Scientist: The target is an OB domain-containing protein from a Theionarchaea archaeon, and the binder is an antibody Fv.

Target sequence: MRWEDNIPVINWRDAHKYYNQYVIVEGTIVDTFNSGNVCFLNFHTDYQYFTAVIFACDFPGFLMSPEVFYCGKKVYIIGIIKEYNGSPEIIVKTPQQIRVIRKGGWLYRLQ

Starting heavy-chain and light-chain sequences: VH: QVQLLESGAVLARPGTSVKISCKASGFTSTDYSIHWVKQRPGQGLEWIGGNKTYSGRKMYDPKFQGRVTITADTSTSTVFMELSSLRSEDTAVYYCARSRYHISYYWGQGTLVTVSS VL: DIQMTQSPSSLSASVGDRVTITCKASQDIDIYLSWYQQKPEKAPKSLIYYAYILQDGVPSRFSGSGSGTDYTLTISSLQPEDFATYYCLQDVRGPKTFGGGTKVEIK

This is the structural model for those sequences.
Amino acid sequence: MRWEDNIPVINWRDAHKYYNQYVIVEGTIVDTFNSGNVCFLNFHTDYQYFTAVIFACDFPGFLMSPEVFYCGKKVYIIGIIKEYNGSPEIIVKTPQQIRVIRKGGWLYRLQ
Amino acid sequence: QVQLLESGAVLARPGTSVKISCKASGFTSTDYSIHWVKQRPGQGLEWIGGNKTYSGRKMYDPKFQGRVTITADTSTSTVFMELSSLRSEDTAVYYCARSRYHISYYWGQGTLVTVSS
Amino acid sequence: DIQMTQSPSSLSASVGDRVTITCKASQDIDIYLSWYQQKPEKAPKSLIYYAYILQDGVPSRFSGSGSGTDYTLTISSLQPEDFATYYCLQDVRGPKTFGGGTKVEIK
Repeated sequence: MRWEDNIPVINWRDAHKYYNQYVIVEGTIVDTFNSGNVCFLNFHTDYQYFTAVIFACDFPGFLMSPEVFYCGKKVYIIGIIKEYNGSPEIIVKTPQQIRVIRKGGWLYRLQ
Repeated sequence: QVQLLESGAVLARPGTSVKISCKASGFTSTDYSIHWVKQRPGQGLEWIGGNKTYSGRKMYDPKFQGRVTITADTSTSTVFMELSSLRSEDTAVYYCARSRYHISYYWGQGTLVTVSS
Repeated sequence: DIQMTQSPSSLSASVGDRVTITCKASQDIDIYLSWYQQKPEKAPKSLIYYAYILQDGVPSRFSGSGSGTDYTLTISSLQPEDFATYYCLQDVRGPKTFGGGTKVEIK
């Protein structure tokens, strides 16, 4: 699926500047948690920072458990940034909202 | 197992201060938010303030502005709430609560503070 | 600050009744609303978060609905252990605010 060229690409640290805007967020998922009812893909251990949220009703659209698959991966996430308890989040409904940057992208950045 | 244990009941005089503790077991100090909730006898719940233990960021309800201080001691996994300039309407049970994205809210047993002349 | 108006303040119901409790926010809170149950002399217990999602261990007779400013907690068939006071909480931004509570009593 192709994303439109005019959608802003932002770093996850800047997500709080883009509430109610449709954006692409770039970052590395460093921690994940799945309660069985909701899955959190976190970009920092402090929940005041950006996170992606997947509800259980949407789990079947993912080929495998999102918390296992996305943990440690660098990604682009597209969606509307919502504010929850003073922290930015995107509710992800389909895997087409997440693009994984393959290990080549990782390697270039880690060096 | 997650557990929050609050300090014991307090009898205080008007104009003094009280400091309530909330000790966590089974948590790390970096993973969760702590919130303080007031409940006067026979009344509803009222949020006082909170602390994101990892960042140390604090937020207070303006109704308590200047009278409430939330602090943490990460070495003991304990969060504190201090309420100063006590008045009779501060007589209440004070709960600590922990959350991670508001799932699995864990509550302390409550601390009764009685303010009487 | 966002005010939460909860209604009714109390209700009487029989075991097996369908009970509904509403919360109205003074402004749009999206889905960032939680429901709590509190029994006398006990700490509150979390029931629902994200307006619709049951906490682990909460019976399926509890459900949440609503959007924008208007939210509802429903108990589809009231049980003896459900006689309690129920509170909503908004958690969007700034100070969190509870509704005034709804006491559910046995008829």

Where is the site?

Colleague: It spans target strands carrying Phe40, Phe55, Tyr84 and Glu89, and loops carrying Tyr47, Gln48 and Asn85. Numbering runs sequentially along each chain, not by an antibody scheme. Every structure and effect here is predicted, and none rests on a binding measurement.

Scientist: What happens with tryptophan in place of heavy-chain Tyr54, arginine in place of light-chain Tyr32 and valine in place of light-chain Arg93?

Colleague: Predicted affinity decreases, and the mutant cannot be placed reliably. In the parent, the best design so far, Tyr54 lies against target His44 and Asp46, Tyr32 in CDR-L1 hydrogen-bonds to target Glu89, and Arg93 pairs with target Glu83. Any of these swaps could be responsible.

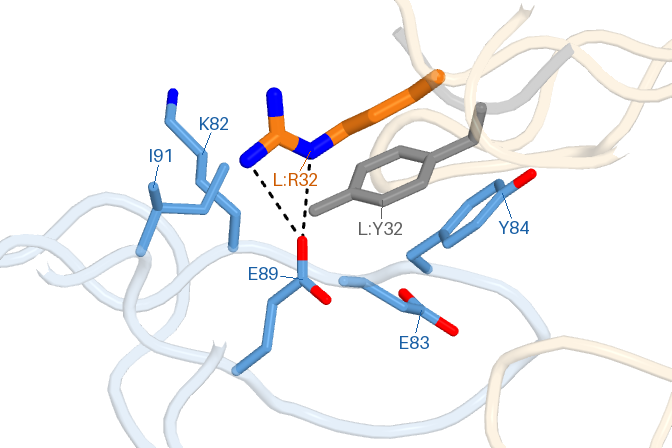
Arginine in place of light-chain Tyr32 near target Lys82, Tyr84 and Glu89, with the old side chain gray, the new orange and target residues blue. Here and below, any dashes link polar atoms that lie close in one sampled model; only those that persist from model to model count as bonds in the text.

Scientist: And lysine in place of heavy-chain Tyr54, arginine in place of heavy-chain Tyr101 and threonine in place of light-chain Asp56?

Colleague: Predicted binding is essentially unchanged, so the parent stays. Arg101 in CDR-H3 trades a hydrogen bond to target Asn42 for a salt bridge with target Glu89, and Thr56 bonds to target Asn37. Lys54 gives up the tyrosine's packing, so gains and losses may cancel.

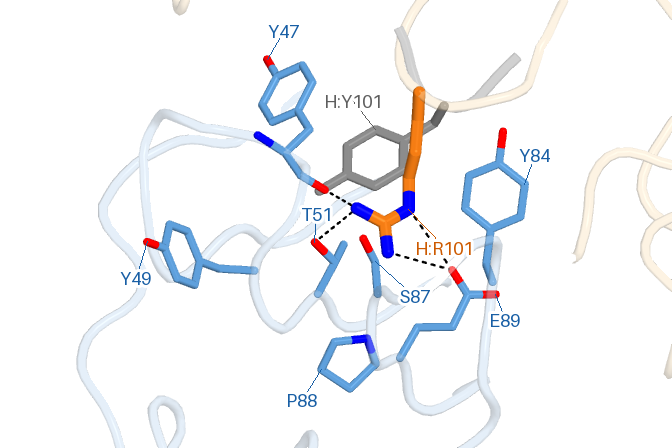
Arginine in place of heavy-chain Tyr101, with target Tyr47, Tyr84 and Glu89.

Scientist: What about proline in place of heavy-chain Ser33 and glutamine in place of heavy-chain His102?

Colleague: This mutant comes out ahead in the prediction and becomes the parent. Pro33 in CDR-H1 rests against target Tyr47 and Gln48, where serine made no lasting contact. His102 in CDR-H3 lay against target Tyr84 and Asn85; glutamine, with its flexible reach and polar tip, adds a hydrogen bond to target Thr51, while its backbone bonds to Tyr84. Either swap could be helping.

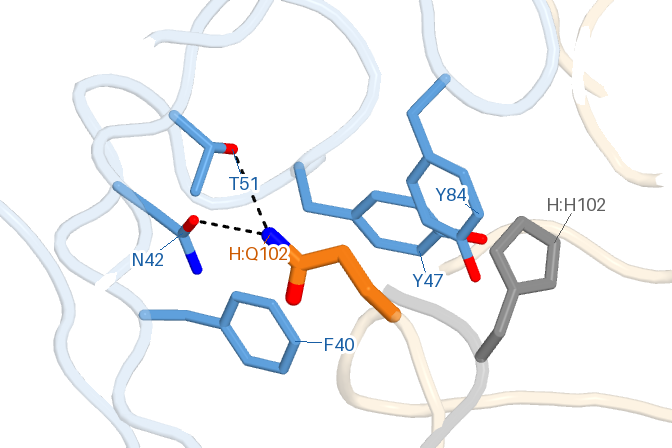
Glutamine in place of heavy-chain His102 near target Tyr47, Thr51 and Tyr84, with the old binder overlaid on the new pose.

Scientist: How does phenylalanine in place of light-chain Tyr50 fare?

Colleague: Predicted binding is far weaker, with no dependable pose. This CDR-L2 tyrosine sits among target Phe40, Phe55 and Tyr84 and hydrogen-bonds to target Glu89. Phenylalanine lacks only the hydroxyl, which suggests that the carboxylate needs a partner in these greasy surroundings.

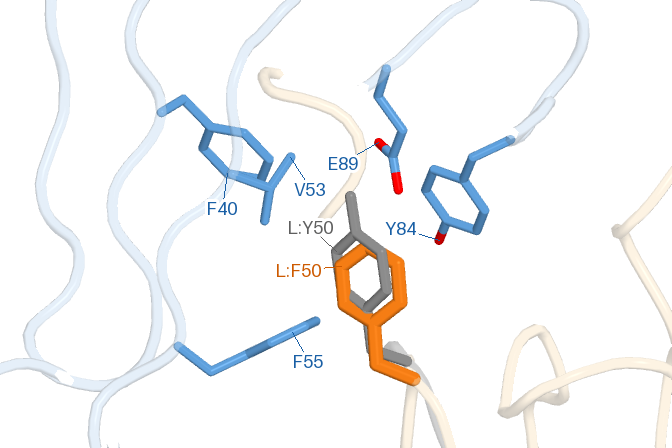
Phenylalanine in place of light-chain Tyr50, with target Phe40, Phe55, Tyr84 and Glu89.

Scientist: Suppose the light chain takes glutamine in place of Tyr32, alanine in place of Val92 and serine in place of Arg93?

Colleague: Predicted affinity decreases sharply, and the pose is uncertain. Val92 only grazed the target, while Arg93 paired with target Glu83. I suspect the loss of Tyr32, whose ring lay against target Lys82 and Tyr84 while it bonded to Glu89, but both mutants lacking it also lack Arg93.

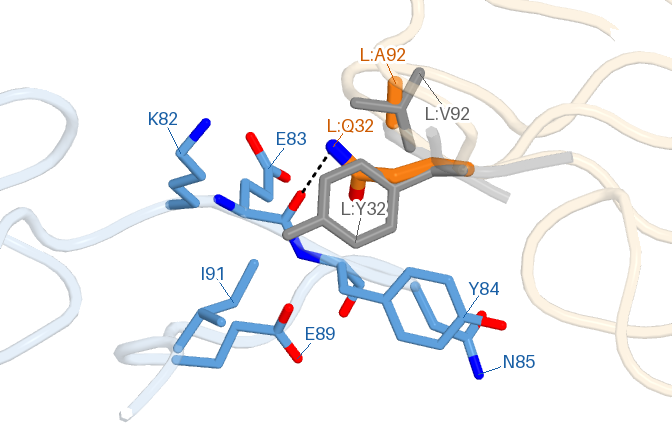
Glutamine in place of light-chain Tyr32 and alanine in place of light-chain Val92, near target Lys82, Tyr84 and Glu89.

Scientist: And histidine in place of light-chain Asp91?

Colleague: It comes out far behind in the prediction, without a trustworthy placement. Asp91 in CDR-L3 touches target Tyr84 and makes a backbone-to-backbone hydrogen bond with target Asn85. A rigid ring may fit poorly where the chains approach so closely.

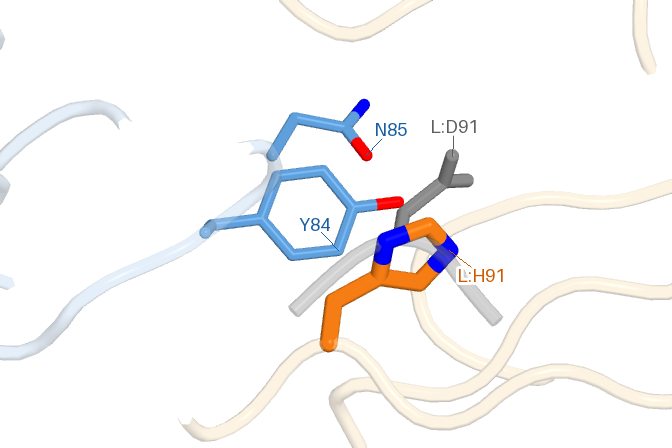
Histidine in place of light-chain Asp91, beside target Tyr84 and Asn85.

Scientist: What about light-chain phenylalanine in place of Tyr52, leucine in place of Asp91 and alanine in place of Val92?

Colleague: Predicted affinity increases, and all three carry forward. Leu91 keeps the backbone bond and nestles against both target Tyr84 and Asn85, plausibly a better match to that ring than a charged group. The other two make little or no contact, though no swap is isolated. Light-chain Arg93 loses its salt bridge, so that seems dispensable.

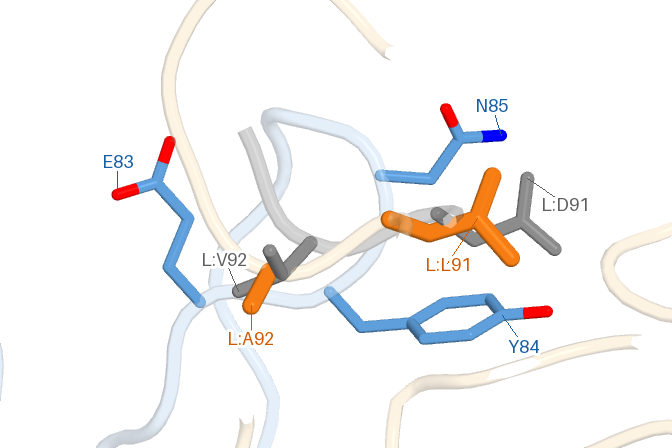
Leucine in place of light-chain Asp91 and alanine in place of light-chain Val92, with target Glu83, Tyr84 and Asn85.

Scientist: How about serine in place of heavy-chain Thr53, proline in place of heavy-chain Tyr54 and serine in place of light-chain Tyr50?

Colleague: Predicted binding is much weaker, and no convincing pose emerges. Thr53 only brushed target Gln48, but Tyr54 lay against target His16, Gln48, Tyr49 and Pro88, and proline could distort CDR-H2. Losing Tyr50 might suffice, given the phenylalanine result.

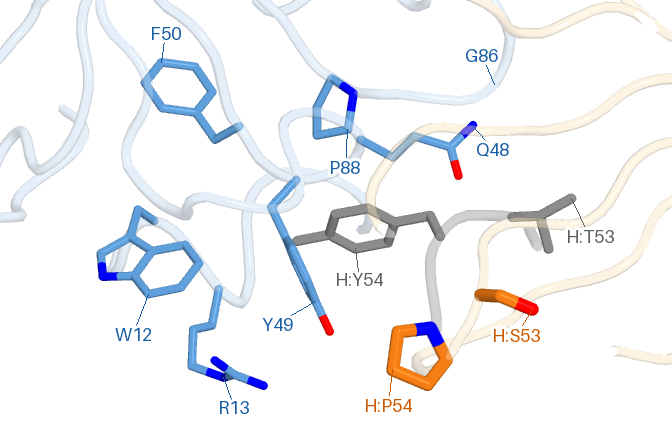
Proline in place of heavy-chain Tyr54 and serine in place of heavy-chain Thr53, overlaid on the earlier pose near target Gln48, Tyr49 and Pro88.

Scientist: And heavy-chain lysine in place of Thr53, leucine in place of Tyr54 and arginine in place of Tyr101?

Colleague: The mutant comes out ahead in the prediction and is the new parent. Lys53 and Leu54 bond through their backbones to target Gln48. Arg101 keeps the tyrosine's contact with target Phe33 and adds a salt bridge to target Asp31. The same swap reached Glu89 in the earlier, neutral mutant, so its value may depend on its neighbours.

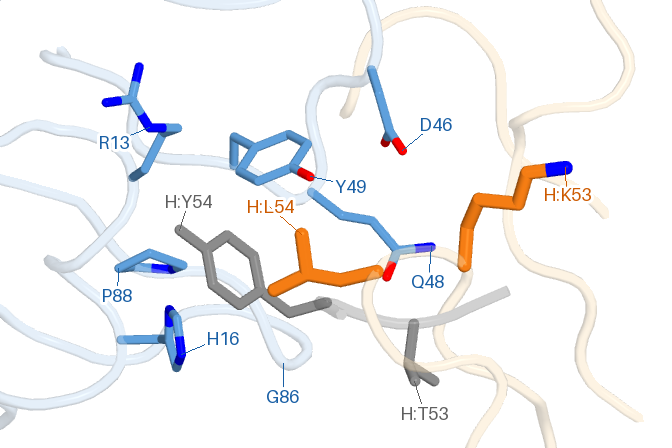
Leucine in place of heavy-chain Tyr54 and lysine in place of heavy-chain Thr53, near target Gln48 and Tyr49.

Scientist: What does asparagine in place of heavy-chain Ser99 do?

Colleague: Predicted binding is stronger, and the swap is kept. Serine had no regular target contact, and asparagine just grazes target Asn85. Heavy-chain Gln102 regains a backbone bond to target Tyr84 lost in the previous mutant, so the effect may come through the shape of CDR-H3.

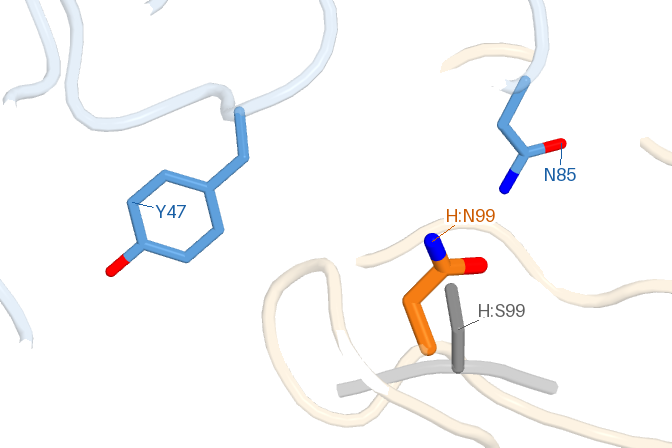
Asparagine in place of heavy-chain Ser99, with target Tyr47 and Asn85.

Scientist: Then heavy-chain tyrosine in place of Lys52 and leucine in place of Asn99?

Colleague: Predicted affinity decreases. Old and new side chains alike only skim the target around Gln48 and Asn85, so contacts explain little. Perhaps CDR-H3 prefers the polar amide at 99.

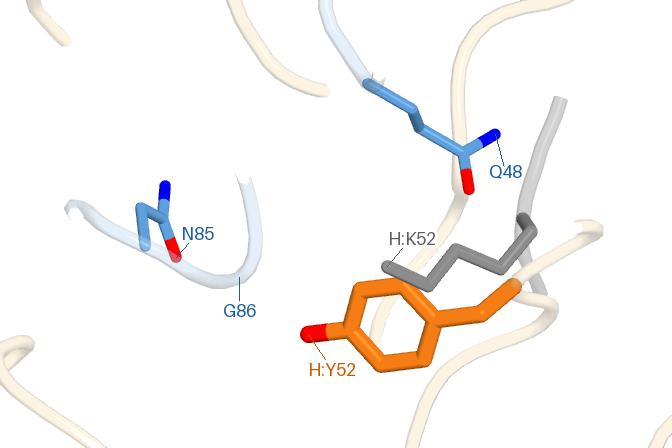
Tyrosine in place of heavy-chain Lys52, near target Gln48, Asn85 and Gly86.

Scientist: What about phenylalanine in place of heavy-chain Tyr32, lysine in place of heavy-chain Ser55 and serine in place of light-chain Gly94?

Colleague: Predicted affinity increases, making this the parent. None of the new residues holds a target contact, and Phe32 in CDR-H1 even gives up the tyrosine's contact with target Tyr47. The interface offers no explanation.

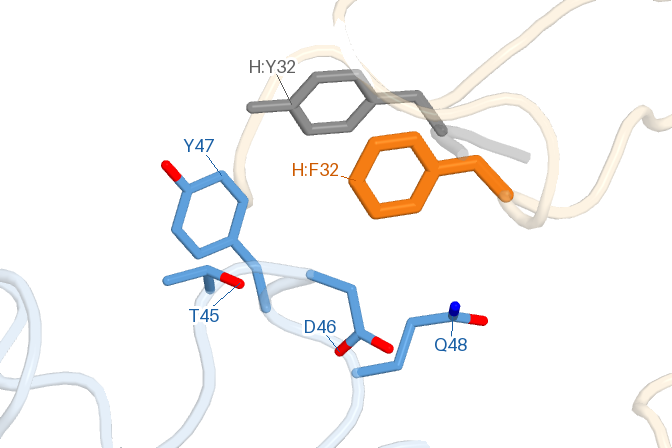
Phenylalanine in place of heavy-chain Tyr32, with target Asp46, Tyr47 and Gln48.

Scientist: And leucine in place of heavy-chain Ser29, tyrosine in place of heavy-chain Gln102 and methionine in place of light-chain Leu91?

Colleague: That falls far behind in the prediction. Position 29 stays off the target, and Met91 keeps leucine's contacts. Tyr102 is the likeliest cause: it lies against target Tyr84 and Asn85 and bonds to Ser87, abandoning glutamine's hydrogen bonds to target Asn42 and Thr51. The ring may be too bulky for that niche.

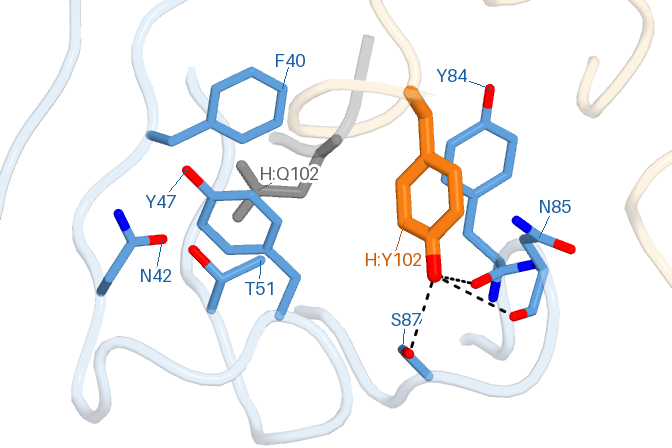
Tyrosine in place of heavy-chain Gln102, with target Asn42, Thr51, Tyr84 and Ser87.

Scientist: How about arginine in place of heavy-chain Asp31, tyrosine in place of heavy-chain Lys52 and leucine in place of light-chain Lys96?

Colleague: Predicted binding is weaker. Arg31 merely brushes the target loop around Asp46. Tyr52 gains a hydrogen bond to target Asn85, but position 96 in CDR-L3 loses its own, since leucine has no polar tip. Backbone bonds to target Tyr84 and Asn37 also disappear.

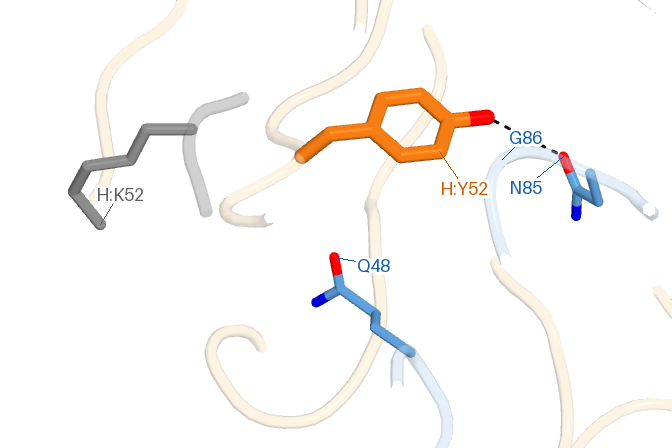
Tyrosine in place of heavy-chain Lys52 near target Gln48 and Asn85, with the old binder overlaid on the new pose.

Scientist: What does arginine in place of heavy-chain Asp31 do alone?

Colleague: Predicted affinity holds level, and the parent stays. Aspartate was clear of the target, and arginine only grazes target Thr45. This charge reversal in CDR-H1 probably does not account for the previous decrease.

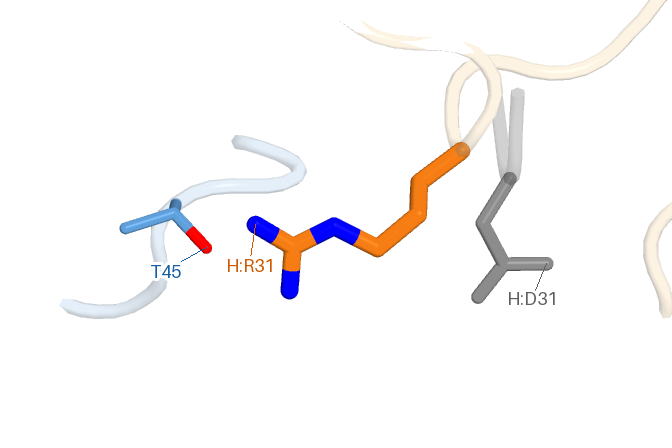
Arginine in place of heavy-chain Asp31 near target Thr45, with the old binder overlaid on the new pose.

Scientist: And tyrosine in place of heavy-chain Lys52 with threonine in place of light-chain Arg93?

Colleague: The prediction is about even, so neither is kept. Both old residues are off the target in this parent, and the new ones just skim target Gln48 and Glu83. That shifts suspicion for the earlier decreases involving heavy-chain Tyr52 toward heavy-chain Leu99 and light-chain Leu96.

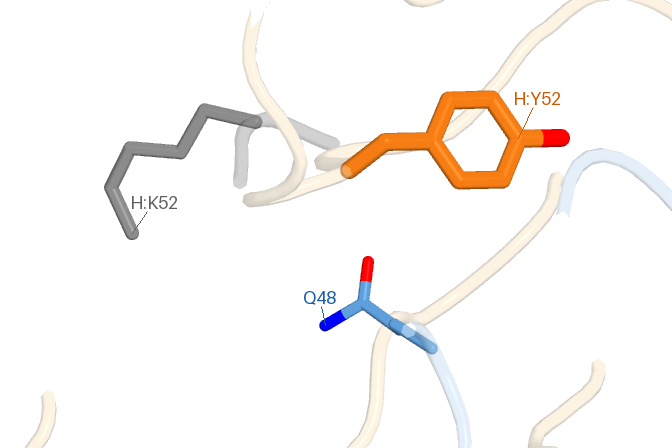
Tyrosine in place of heavy-chain Lys52 beside target Gln48, with the old binder overlaid on the new pose.

Scientist: What about glutamate in place of heavy-chain Ile103, threonine in place of light-chain Arg93 and leucine in place of light-chain Lys96?

Colleague: The mutant comes out behind in the prediction. Ile103 in CDR-H3 rests on target Phe33 and Phe40, a greasy patch ill suited to a carboxylate, and glutamate loses both contacts. Thr93 stays off the target, and Leu96 again forfeits the bond to target Asn85. Either loss could matter.

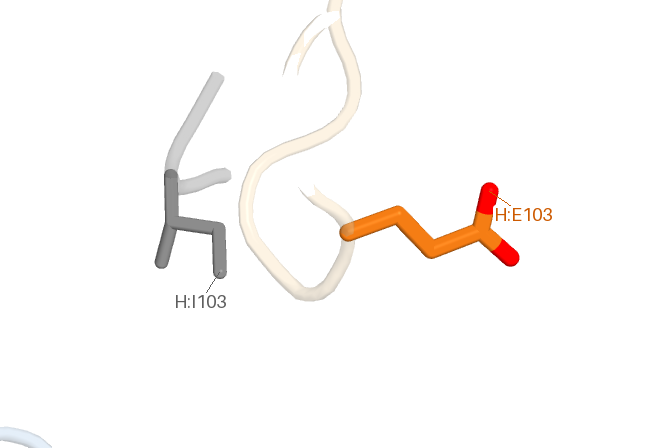
Glutamate in place of heavy-chain Ile103, with the old binder overlaid on the new pose and no target residue close enough to draw.

Scientist: And tyrosine in place of heavy-chain Phe32, asparagine in place of light-chain Phe52 and methionine in place of light-chain Leu91?

Colleague: Predicted binding is much the same, and the parent stands. Tyr32 touches target Tyr47 and bonds to the backbone of target Thr45, while Asn52 loses the contact phenylalanine now makes with target Phe55. Met91 again preserves leucine's contacts, so a flexible nonpolar side chain seems acceptable.

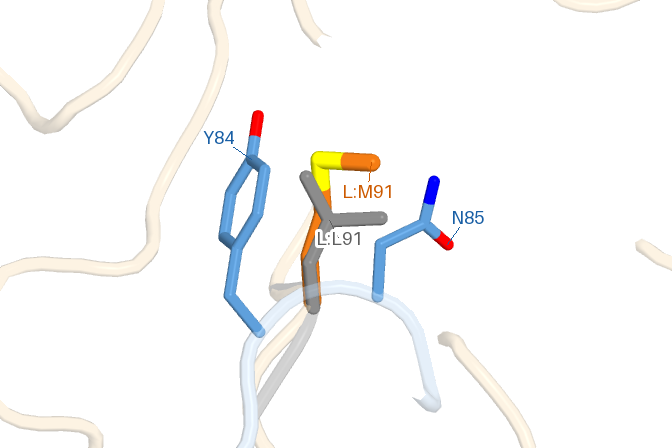
Methionine in place of light-chain Leu91, with target Tyr84 and Asn85.

Scientist: Which design is best overall?

Colleague: The current parent, whose predicted binding is far stronger than the start's, with a confidently modelled interface. It carries heavy-chain Phe32, Pro33, Lys53, Leu54, Lys55, Asn99, Arg101 and Gln102, and light-chain Phe52, Leu91, Ala92 and Ser94.

Its sequences are: VH: QVQLLESGAVLARPGTSVKISCKASGFTSTDFPIHWVKQRPGQGLEWIGGNKKLKGRKMYDPKFQGRVTITADTSTSTVFMELSSLRSEDTAVYYCARNRRQISYYWGQGTLVTVSS VL: DIQMTQSPSSLSASVGDRVTITCKASQDIDIYLSWYQQKPEKAPKSLIYYAFILQDGVPSRFSGSGSGTDYTLTISSLQPEDFATYYCLQLARSPKTFGGGTKVEIK

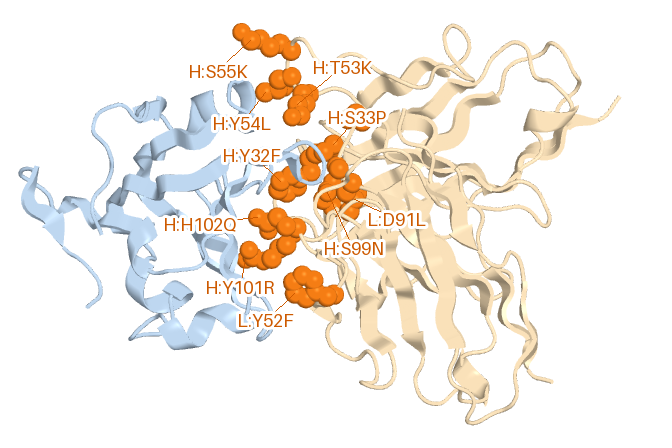
The whole final complex, with the target pale blue, the binder pale orange and side chains that differ from the start as orange spheres.

Scientist: So what does this target want from a binder?

Colleague: The predictions favor tyrosine at light-chain 50, its ring among the target's aromatics and its hydroxyl on Glu89, and probably tyrosine at light-chain 32 as well. Light-chain 91 suits leucine or methionine against target Tyr84, with the backbone bonded to target Asn85, which light-chain Lys96 also reaches. On the heavy chain, they favor asparagine at 99, arginine at 101 near target Asp31, glutamine at 102 for target Asn42 and Thr51, and a nonpolar residue at 103 over target Phe33 and Phe40.

The clearest things to avoid are removing the hydroxyl of light-chain Tyr50 and putting histidine at light-chain 91. On the weaker evidence of combined swaps, the predictions also disfavor tyrosine at heavy-chain 102, glutamate at heavy-chain 103, and leucine at heavy-chain 99 or light-chain 96.